# A Nanobody on a DNA-Repair Methyltransferase, Read Side Chain by Side Chain

## The target and its site

The target is a methylated-DNA–protein-cysteine methyltransferase from Bacteroidota, shown here perhaps as one domain of the full protein. Enzymes of this family repair alkylated DNA by moving the alkyl group onto one of their own cysteines.

Target sequence: MIKTTKIETPLGEMTAAAAADGICLLEFSEGRVLTSDYEELAKLLNTTVKRGSNKHLRTLRKQLKEYFKGKRKEFSLLLVTPGTEFQKEAWNVLMKIPYGSTISYLEQAEAMKNPEAVRAVAQANSSNRIGIVIPCHRVIGSDGSLVGYGGGLKRKKWLIDHEKKYSGKAVDLDLF

The site combines three loop stretches (Lys71 to Glu74, Ile97 to Ile103, and Gly168 to Phe176) with nearby helix residues, including Val93, Lys96, Glu107 and Ala111. It is mixed in character: greasy at Ile97, Pro98, Ile103, Leu175 and Phe176, basic at Lys71, Arg72, Lys73 and Lys96, and acidic at Glu107.

The binder is a nanobody, numbered sequentially along the chain rather than by an antibody scheme.

Starting binder sequence: EVQLVESGGGLVQAGGSLRLSCVASGIDISGIRLAWYRQPPGNERDWVATIRGSKTSYADSVKGRFTVSRDNAKNTLYLQMNSLEPEDTATYYCWDFKNMIWGQGTLVTVSS

Folding the sequences together gives this model.
């Protein structure tokens, strides 16, 4: 059974969900947090969705609070990430990006040993269901542009700036 | 296989100096964006310095005391640490932005 709850953050309300094995959804509630995300996850995980909490959601709530206060740089959570092999590879590279740093979509594709797949990598990042914890906000365009983010570019910039602030005030990192 | 191996850590008294090395194998470090991070005991990993080509940047806490450099002929990244303070005690790691890998780390202990 998938449990779902709402979590308030300084960037607005987020919707979180967790199966028995781990967190499977974390996204901003406004706009696109739709019943279809729950239906897709229920189908992929062969289970049902119900409002409530479990140990994974309680842990996530605590770690998100610490993250937004600048007291947590790495998450210690069990994750459930259904997807294609390509999507899972893309998301694994995201999780390797150090707190307070960014890489380009090309660098991500190169890390996957597939430098020609920049568009496919961007599409895989847009399919990330577990925002912040799988840090797709840490990937930007080669020219320094933010490009896109499921929670909007203002939130993407805020997350990047937040992490830079708490990583010792990294100054003028040359992204490229 | 790409590997990064840090060395040069050890015990040093406050006010002392130490030079860390990160030897790369399986990749040519010329022009690659590389960084030093450190993990104080019981804490998370913190950014220290980054180098790309001739451009360098530093965390505020180490500016003026630490210098990152590279020797392309030896395929080695360096961190020169001067005026060391007990707060600099940590395991130091090198990081390769291209291959997305860490070294194994080298421990620096600064005693008063």
């Amino acid at each position: 059974m998938i449990k779902t709850t709402k979590i308030e953050t300084p960037l607005g309300e987020m919707t979180a969900a967790a199966a028995a094995d781990g967190i499977c959804l974390l996204e901003f509630s406004e706009g696109r947090v739709l019943t279809s995300d729950y239906e897709e996850l229920a189908k992929l995980l062969n289970t049902t969705v119900k409002r409530g909490s479990n140990k994974h959601l309680r842990t996530l709530r605590k770690q998100l609070k610490e993250y937004f206060k600048g007291k947590r740089k790495e998450f210690s959570l069990l994750l459930v990430t259904p997807g294609t092999e390509f999507q899972k590879e893309a998301w694994n590279v995201l999780m390797k990006i150090p707190y307070g740093s960014t890489i380009s979509y090309l660098e991500q594709a190169e890390a996957m040993k597939n430098p020609e797949a920049v568009r496919a990598v961007a599409q895989a990042n847009s399919s990330n269901r577990i925002g912040i914890v799988i840090p797709c906000h840490r990937v930007i365009g080669s020219d320094g542009s933010l490009v896109g983010y499921g929670g909007g570019l203002k939130r993407k910039k805020w997350l990047i700036d937040h992490e830079k602030k708490y990583s010792g005030k990294a100054v003028d990192l040359d992204l490229f | 296989e790409v590997q990064l191996v840090e060395s040069g850590g050890g015990l040093v008294q406050a006010g002392g100096s130490l030079r860390l090395s990160c030897v790369a194998s399986g990749i040519d470090i010329s022009g690659i964006r590389l960084a030093w991070y450190r993990q104080p005991p019981g804490n998370e990993r913190d950014w220290v310095a980054t180098i790309r080509g001739s451009k360098t940047s530093y965390a505020d806490s180490v500016k003026g005391r630490f210098t990152v450099s590279r020797d392309n002929a030896k395929n080695t990244l360096y961190l020169q640490m001067n005026s060391l303070e007990p707060e600099d005690t940590a395991t130091y790691y090198c990081w390769d932005f291209k291959n997305m890998i860490w070294g194994q780390g080298t421990l620096v202990t600064v005693s008063s």

Every structure and every outcome below is computed; no experiment has checked any of them, so read them as a model's expectations.

In the starting model, the binder's Arg33 (CDR1) forms a salt bridge with the target's Glu107, hydrogen-bonds to the backbone of Thr102 and lies against Leu175. From CDR2, Arg52 covers Phe176 and Lys55 pairs with Asp174. From CDR3, Trp95 sits on Pro98, Phe97 on Ser101, and Met100 among Lys96, Ile97 and Ile103. The framework helps too: Tyr37 and Trp102 meet Pro98, while Glu44 and Asp46 engage the basic loop around Lys73.

## Arg33, Arg52 and Phe97

The first variant is Arg33→Asn + Thr50→Tyr + Arg52→Met. By the score it is far inferior to the starting design, which remains the running best. Arg33 holds Glu107 and Arg52 covers Phe176, whereas Thr50 has no steady contact. The model finds no trustworthy placement for the variant. Asn carries no charge to pair with Glu107, a likely part of the problem, though the three substitutions cannot be separated.

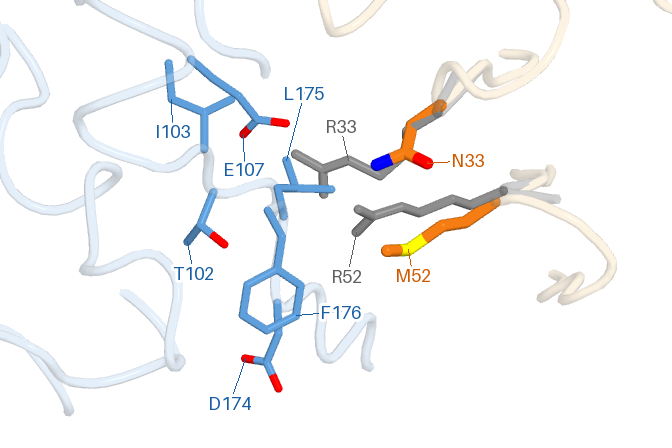
Close-up of Arg33→Asn and Arg52→Met with the target's Thr102, Ile103, Glu107, Asp174, Leu175 and Phe176; the old side chains are gray, the new ones orange and the target's residues blue. Here and below, any dashes link polar atoms that lie close in one sampled model; the discussion ignores those that don't recur across predictions.

Next comes Arg52→Gly + Lys55→Ser + Phe97→Leu, again far inferior by the score, so nothing is carried forward. These three residues had met the target's Phe176, Asp174 and Ser101 respectively. No reliable pose emerges to show what replaces those contacts. Gly and Ser are smaller and uncharged, which plausibly weakens the CDR2 side, but the blame cannot be divided.

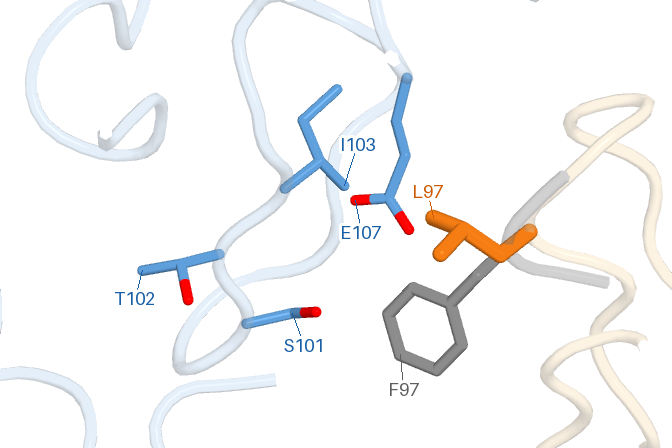
Close-up of Phe97→Leu with the target's Ser101, Thr102, Ile103 and Glu107.

The variant Arg52→Met + Phe97→Leu + Lys98→Gln also scores far inferior, and the starting design stays in place. Lys98 only grazes the target's Ala111, while the other two residues make fuller contacts, with Phe176 and Ser101. The predicted complex is too uncertain to read. Leu is greasy but not aromatic, so losing the ring at position 97 may matter.

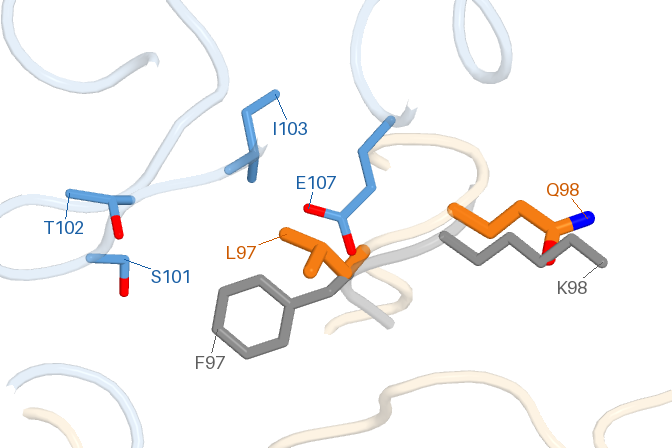
Close-up of Phe97→Leu and Lys98→Gln with the target's Ser101, Thr102, Ile103 and Glu107.

With Arg33→Gln + Arg52→Asn, the score is once more far inferior to the running best, which is kept. Both new side chains are polar but neutral. Gln33 therefore cannot replace the salt bridge to the target's Glu107, a probable cost, although Asn52 changes at the same time and no confident arrangement is available.

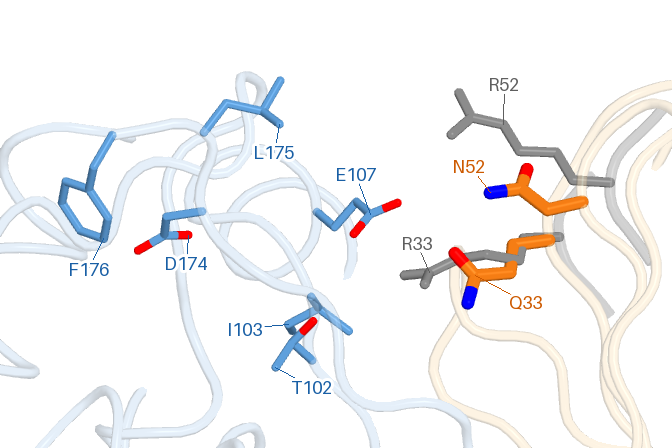
Close-up of Arg33→Gln and Arg52→Asn with the target's Thr102, Ile103, Glu107, Asp174, Leu175 and Phe176.

Arg33→Lys, a single substitution, is inferior by the score, and the running best does not change. Here the model does show the new contacts: Lys33 keeps the hydrogen bond to the backbone of the target's Thr102 but loses both the salt bridge with Glu107 and the packing against Leu175. A positive charge alone, it seems, does not do all of Arg's work here.

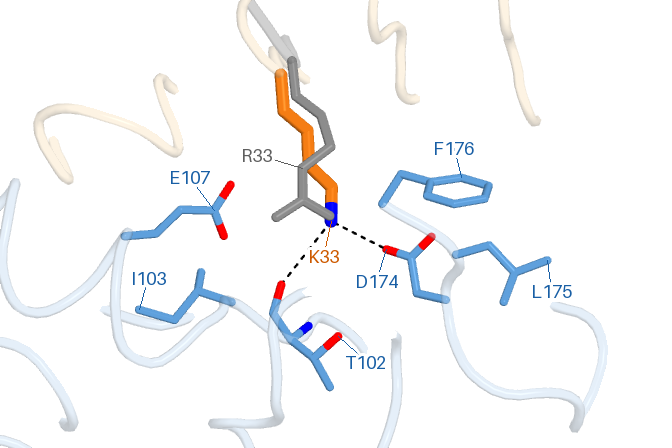
Close-up of Arg33→Lys with the target's Thr102, Ile103, Glu107, Asp174, Leu175 and Phe176.

## Lys98 and Met100 in CDR3

Lys98→Trp, also made alone, is far inferior by the score, so Lys98 stays. That is a steep drop for a residue that merely brushes the target's Ala111. The old contact does not explain it, and there is no dependable new pose; the bulk of Trp may be hard to accommodate.

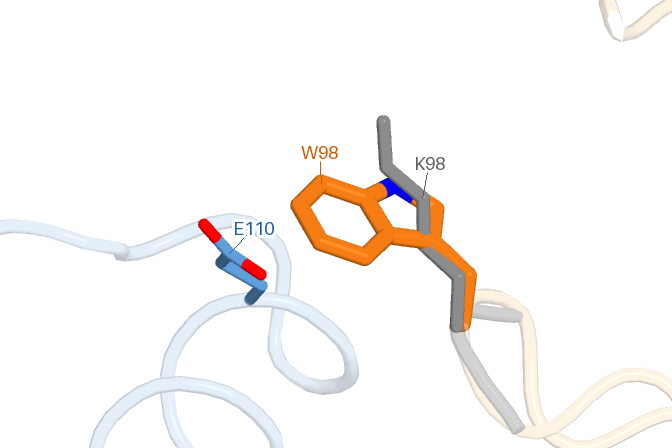
Close-up of Lys98→Trp with the target's Glu110.

Thr50→Tyr + Met100→Tyr scores far inferior, leaving the starting design as the running best. Thr50 has no steady partner, but Met100 sits against the target's Lys96, Ile97 and Ile103. Tyr is bulkier and more rigid than Met, which may suit that pocket of contacts poorly. With both positions altered and no settled pose, this remains a guess.

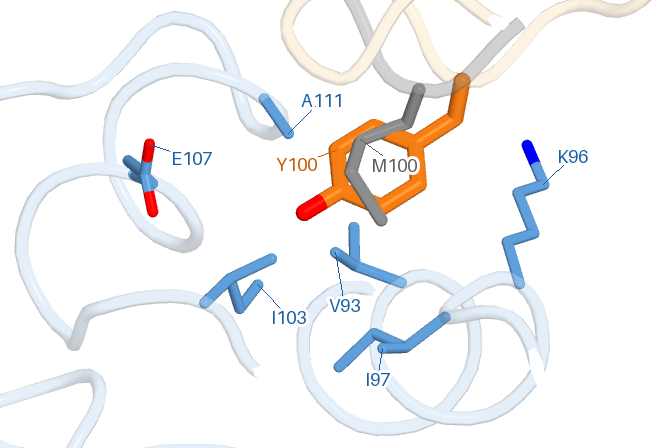
Close-up of Met100→Tyr with the target's Val93, Lys96, Ile97, Ile103, Glu107 and Ala111.

## CDR2 and its neighbours

Arg52→Val + Ser54→Asp is superior by the score and becomes the running best. The contacts do not explain why: Val52 loses the packing on the target's Phe176, Asp54 gains no steady partner, and Met100 lets go of Ile103. The gain belongs to the pair, since neither substitution is tested alone.

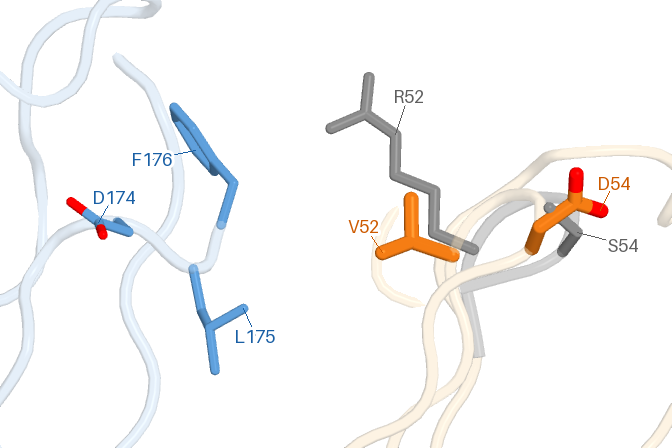
Close-up of Arg52→Val and Ser54→Asp with the target's Asp174, Leu175 and Phe176.

On this new background, Arg33→Leu is far inferior by the score and is not kept. Arg33 now hydrogen-bonds to the backbone of both Thr102 and Phe176 on the target, besides its salt bridge with Glu107. Leu, uncharged and apolar, can offer neither kind of interaction through its side chain, a reasonable explanation even without a confident pose.

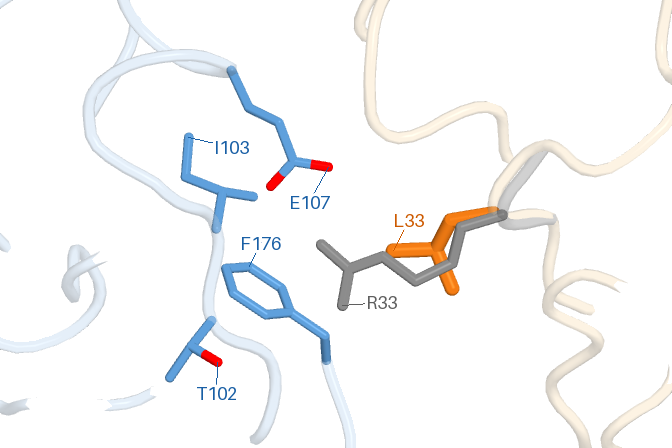
Close-up of Arg33→Leu, the variant laid onto the earlier design's pose, with the target's Thr102, Ile103, Glu107 and Phe176.

Arg33→Gln + Phe97→Lys + Met100→Lys fares far worse, well inferior by the score, and the running best holds. Phe97 had been resting on the target's Ser101 and Ile103, and Met100 on Lys96 and Ile97. Placing a positive Lys100 near the target's Lys96 invites repulsion, one likely contributor among three changes. The model gives no firm pose.

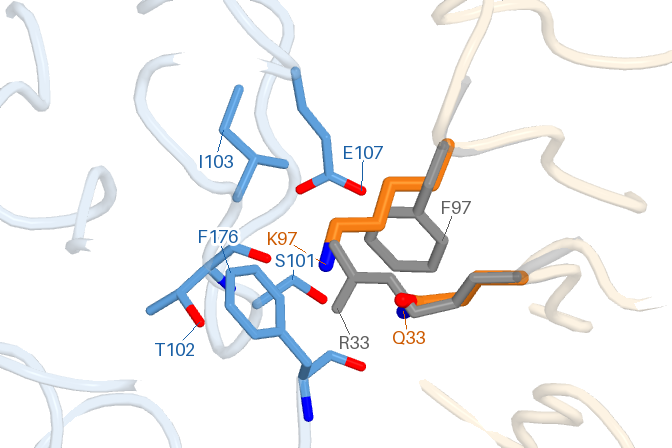
Close-up of Arg33→Gln and Phe97→Lys, the variant laid onto the earlier design's pose, with the target's Ser101, Thr102, Ile103, Glu107 and Phe176.

For Tyr58→Ala + Phe97→Tyr + Met100→Leu, the score is again far inferior, and none of the three is retained. Tyr58 only skims the target's Gly168; Phe97 and Met100 have the larger contacts. Tyr97 keeps an aromatic ring but adds a polar hydroxyl, perhaps awkward near Ile103. Which change does the harm cannot be told.

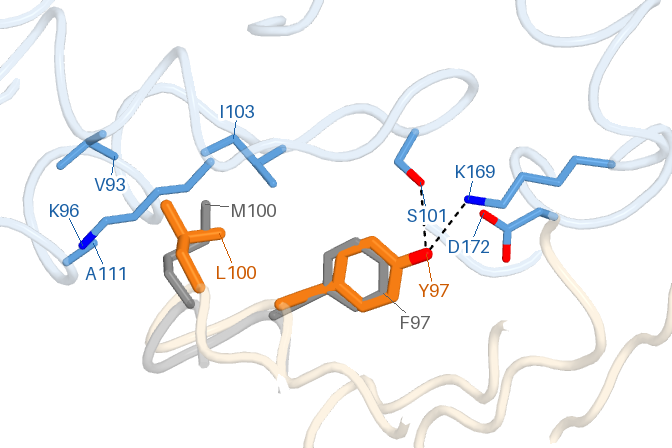
Close-up of Met100→Leu and Phe97→Tyr with the target's Val93, Lys96, Ser101, Ile103, Ala111, Lys169 and Asp172.

Lys55→Arg comes out level with the running best by the score, and is not carried forward. In this background Lys55 has no steady contact with the target, and neither does Arg55. Exchanging one positive side chain for another that also touches nothing firmly would be expected to change little.

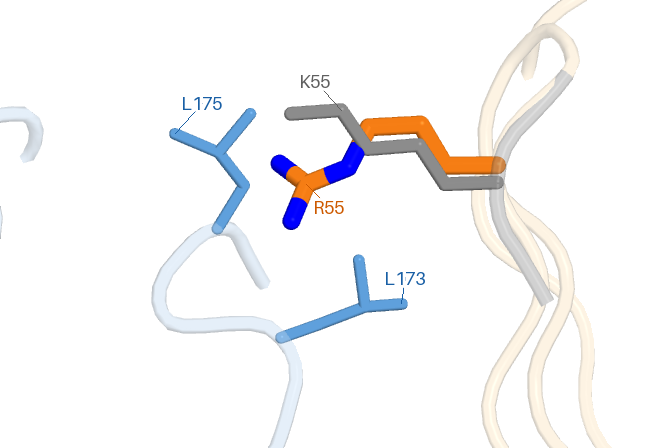
Close-up of Lys55→Arg with the target's Leu173 and Leu175.

Ser57→Ala is superior by the score and becomes the running best. Ser57 had only a light touch on the target's Leu175, whereas Ala57 packs on Phe176. Trading a polar hydroxyl for a small greasy methyl plausibly suits this apolar patch. There is a cost elsewhere: Arg33 gives up its hydrogen bond to the backbone of Phe176.

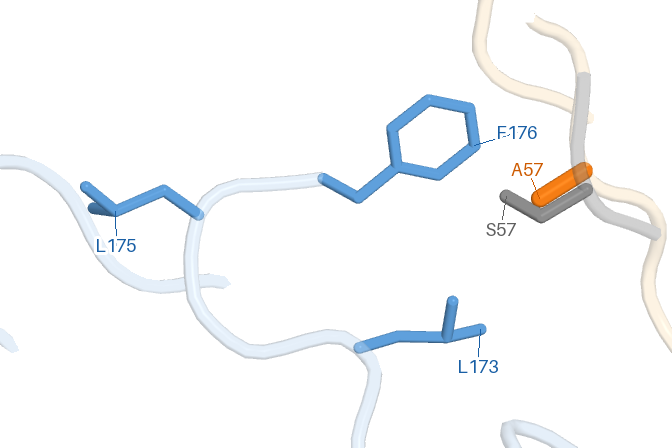
Close-up of Ser57→Ala with the target's Leu173, Leu175 and Phe176.

## CDR1, CDR2 and CDR3 together

Arg33→Leu + Met100→Ile is far inferior by the score, so the running best stands. Arg33 still pairs with the target's Glu107 and now hydrogen-bonds to the backbone of Thr102 and Leu175. Leu33 cannot supply that charge. Ile100 is also greasy, but it is branched and less flexible than Met, so its share of the loss is unclear. No sound pose is available.

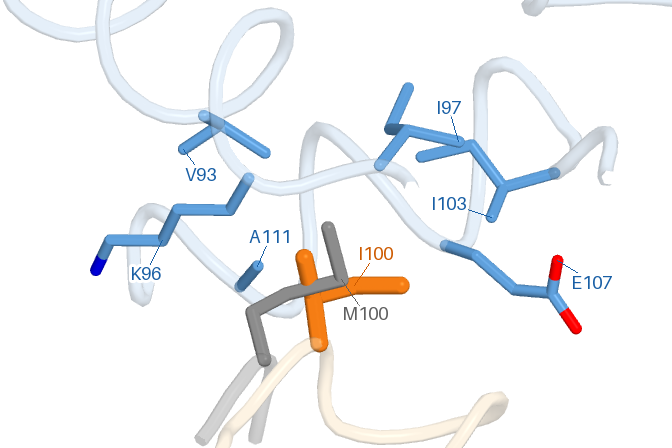
Close-up of Met100→Ile with the target's Val93, Lys96, Ile97, Ile103, Glu107 and Ala111.

Val52→Ser + Phe97→Thr is inferior by the score and is set aside. The pose is readable: Ser52 still packs on the target's Phe176, as Val52 did, but Thr97 only grazes Ile103 and Glu107 where Phe97 packed on Ser101 and Ile103. The smaller, non-aromatic Thr is the likelier weak point, though Ser52 is not cleared.

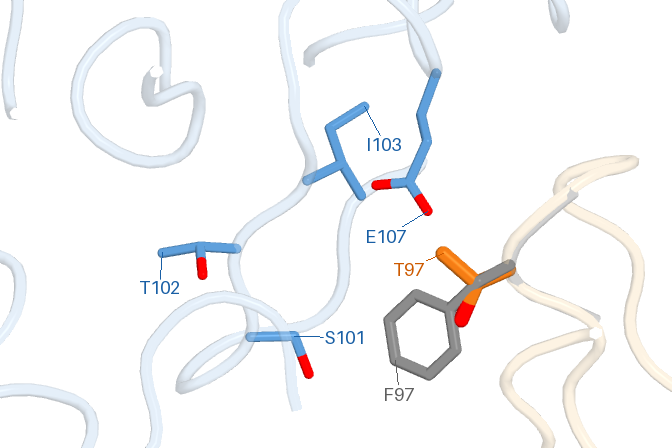
Close-up of Phe97→Thr with the target's Ser101, Thr102, Ile103 and Glu107.

Arg33→Ile + Ala59→Gln proves far inferior by the score, with no change to the running best. Ile33, like any neutral side chain, cannot form the salt bridge with the target's Glu107. Ala59 lightly touches Ser167 and Gly168, where a longer Gln might crowd. The pose is too unsure to weigh one against the other.

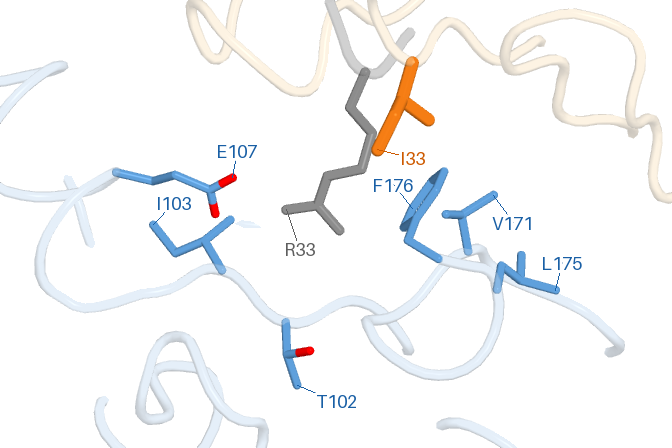
Close-up of Arg33→Ile with the target's Thr102, Ile103, Glu107, Val171, Leu175 and Phe176.

Ser30→Asp + Val52→Arg + Lys55→Arg is superior by the score and becomes the running best. Arg52 keeps the packing on the target's Phe176 and adds a hydrogen bond to the backbone of Leu175, which Val's side chain could not make. Arg55 packs on Phe176, as Lys55 did, and Ala57 now also reaches Leu173. Asp30 touches nothing steadily. The new hydrogen bond may help, but the credit is shared.

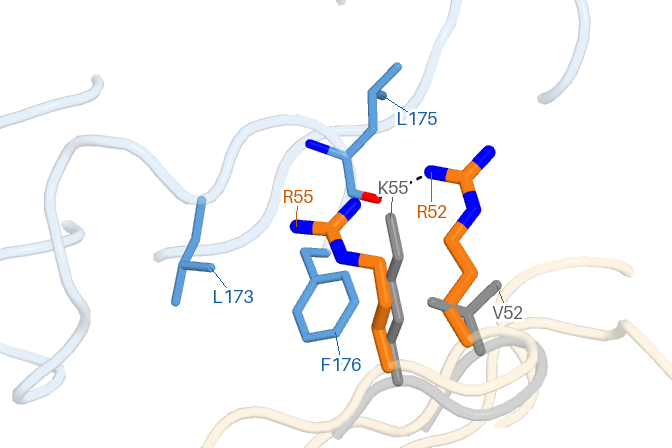
Close-up of Val52→Arg and Lys55→Arg with the target's Leu173, Leu175 and Phe176.

Arg52→Lys + Phe97→Trp + Met100→Ile is far inferior by the score, and the running best is kept. All three residues had real contacts: Arg52 with the target's Leu175 and Phe176, Phe97 with Ser101 and Ile103, Met100 with Lys96 and Ile97. Trp97 is aromatic but larger than Phe, so size may count against it. Without a clear pose, the three effects stay entangled.

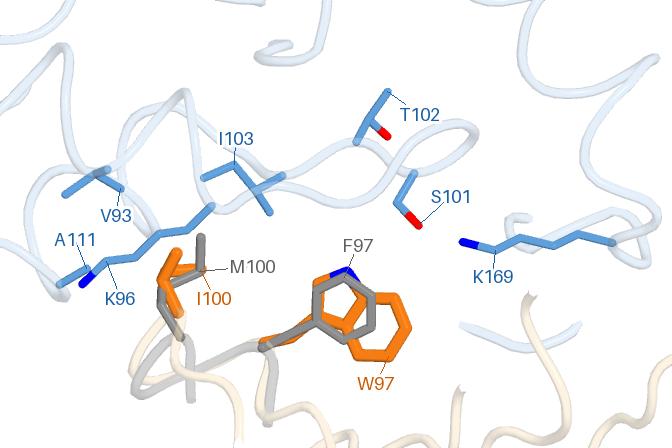
Close-up of Met100→Ile and Phe97→Trp with the target's Val93, Lys96, Ser101, Thr102, Ile103, Ala111 and Lys169.

## The overall best design

The overall best is the variant that brought in Asp30, Arg52 and Arg55. Compared with the start, it carries Ser30→Asp, Ser54→Asp, Lys55→Arg and Ser57→Ala; position 52 has returned to Arg. It is far superior to the starting design by the score, with a confidently predicted interface.

Final binder sequence: EVQLVESGGGLVQAGGSLRLSCVASGIDIDGIRLAWYRQPPGNERDWVATIRGDRTAYADSVKGRFTVSRDNAKNTLYLQMNSLEPEDTATYYCWDFKNMIWGQGTLVTVSS

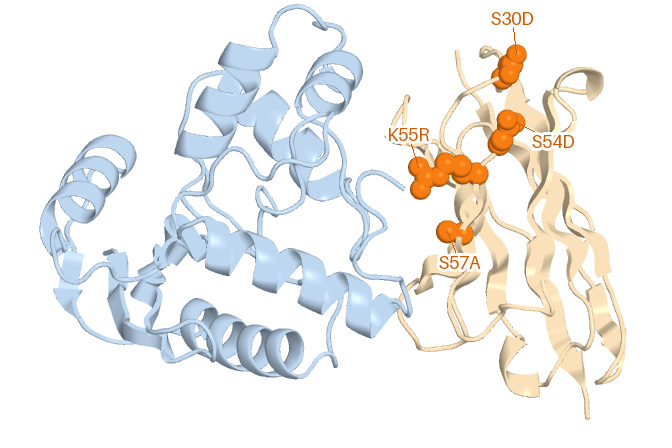
The whole final complex, with the target in pale blue, the binder in pale orange and the side chains that differ from the start as orange spheres.

## What this target wants from a binder

The predictions favor Arg at position 33, where it can pair with the target's Glu107 and hydrogen-bond to nearby loop backbone. Lys and Leu, each tested alone, are inferior; Asn, Gln and Ile fail only in combinations, so their own effects are less certain.

Around the target's Leu173, Leu175 and Phe176, the predictions favor a small apolar side chain at position 57, where Ala alone brings a gain. Position 52 is subtler: both Val and Arg appear in improved designs, always with other changes. Arg at 55 is neutral alone and part of a later improvement. Asp at 30 and 54 arrives in improved combinations without steady contacts, so its role is open.

In CDR3, keeping Phe97 against Ser101 and Ile103, and Met100 against Lys96 and Ile97, is the safer course. Every replacement tried at either position comes in an inferior variant, but never alone. Trp at 98 is best avoided, as it is far inferior by itself. The framework contacts, notably Tyr37 and Trp102 at Pro98 and the acidic Glu44 and Asp46 beside the basic loop, persist throughout the improvements but are never tested, so leaving them in place is a cautious choice rather than a demonstrated need.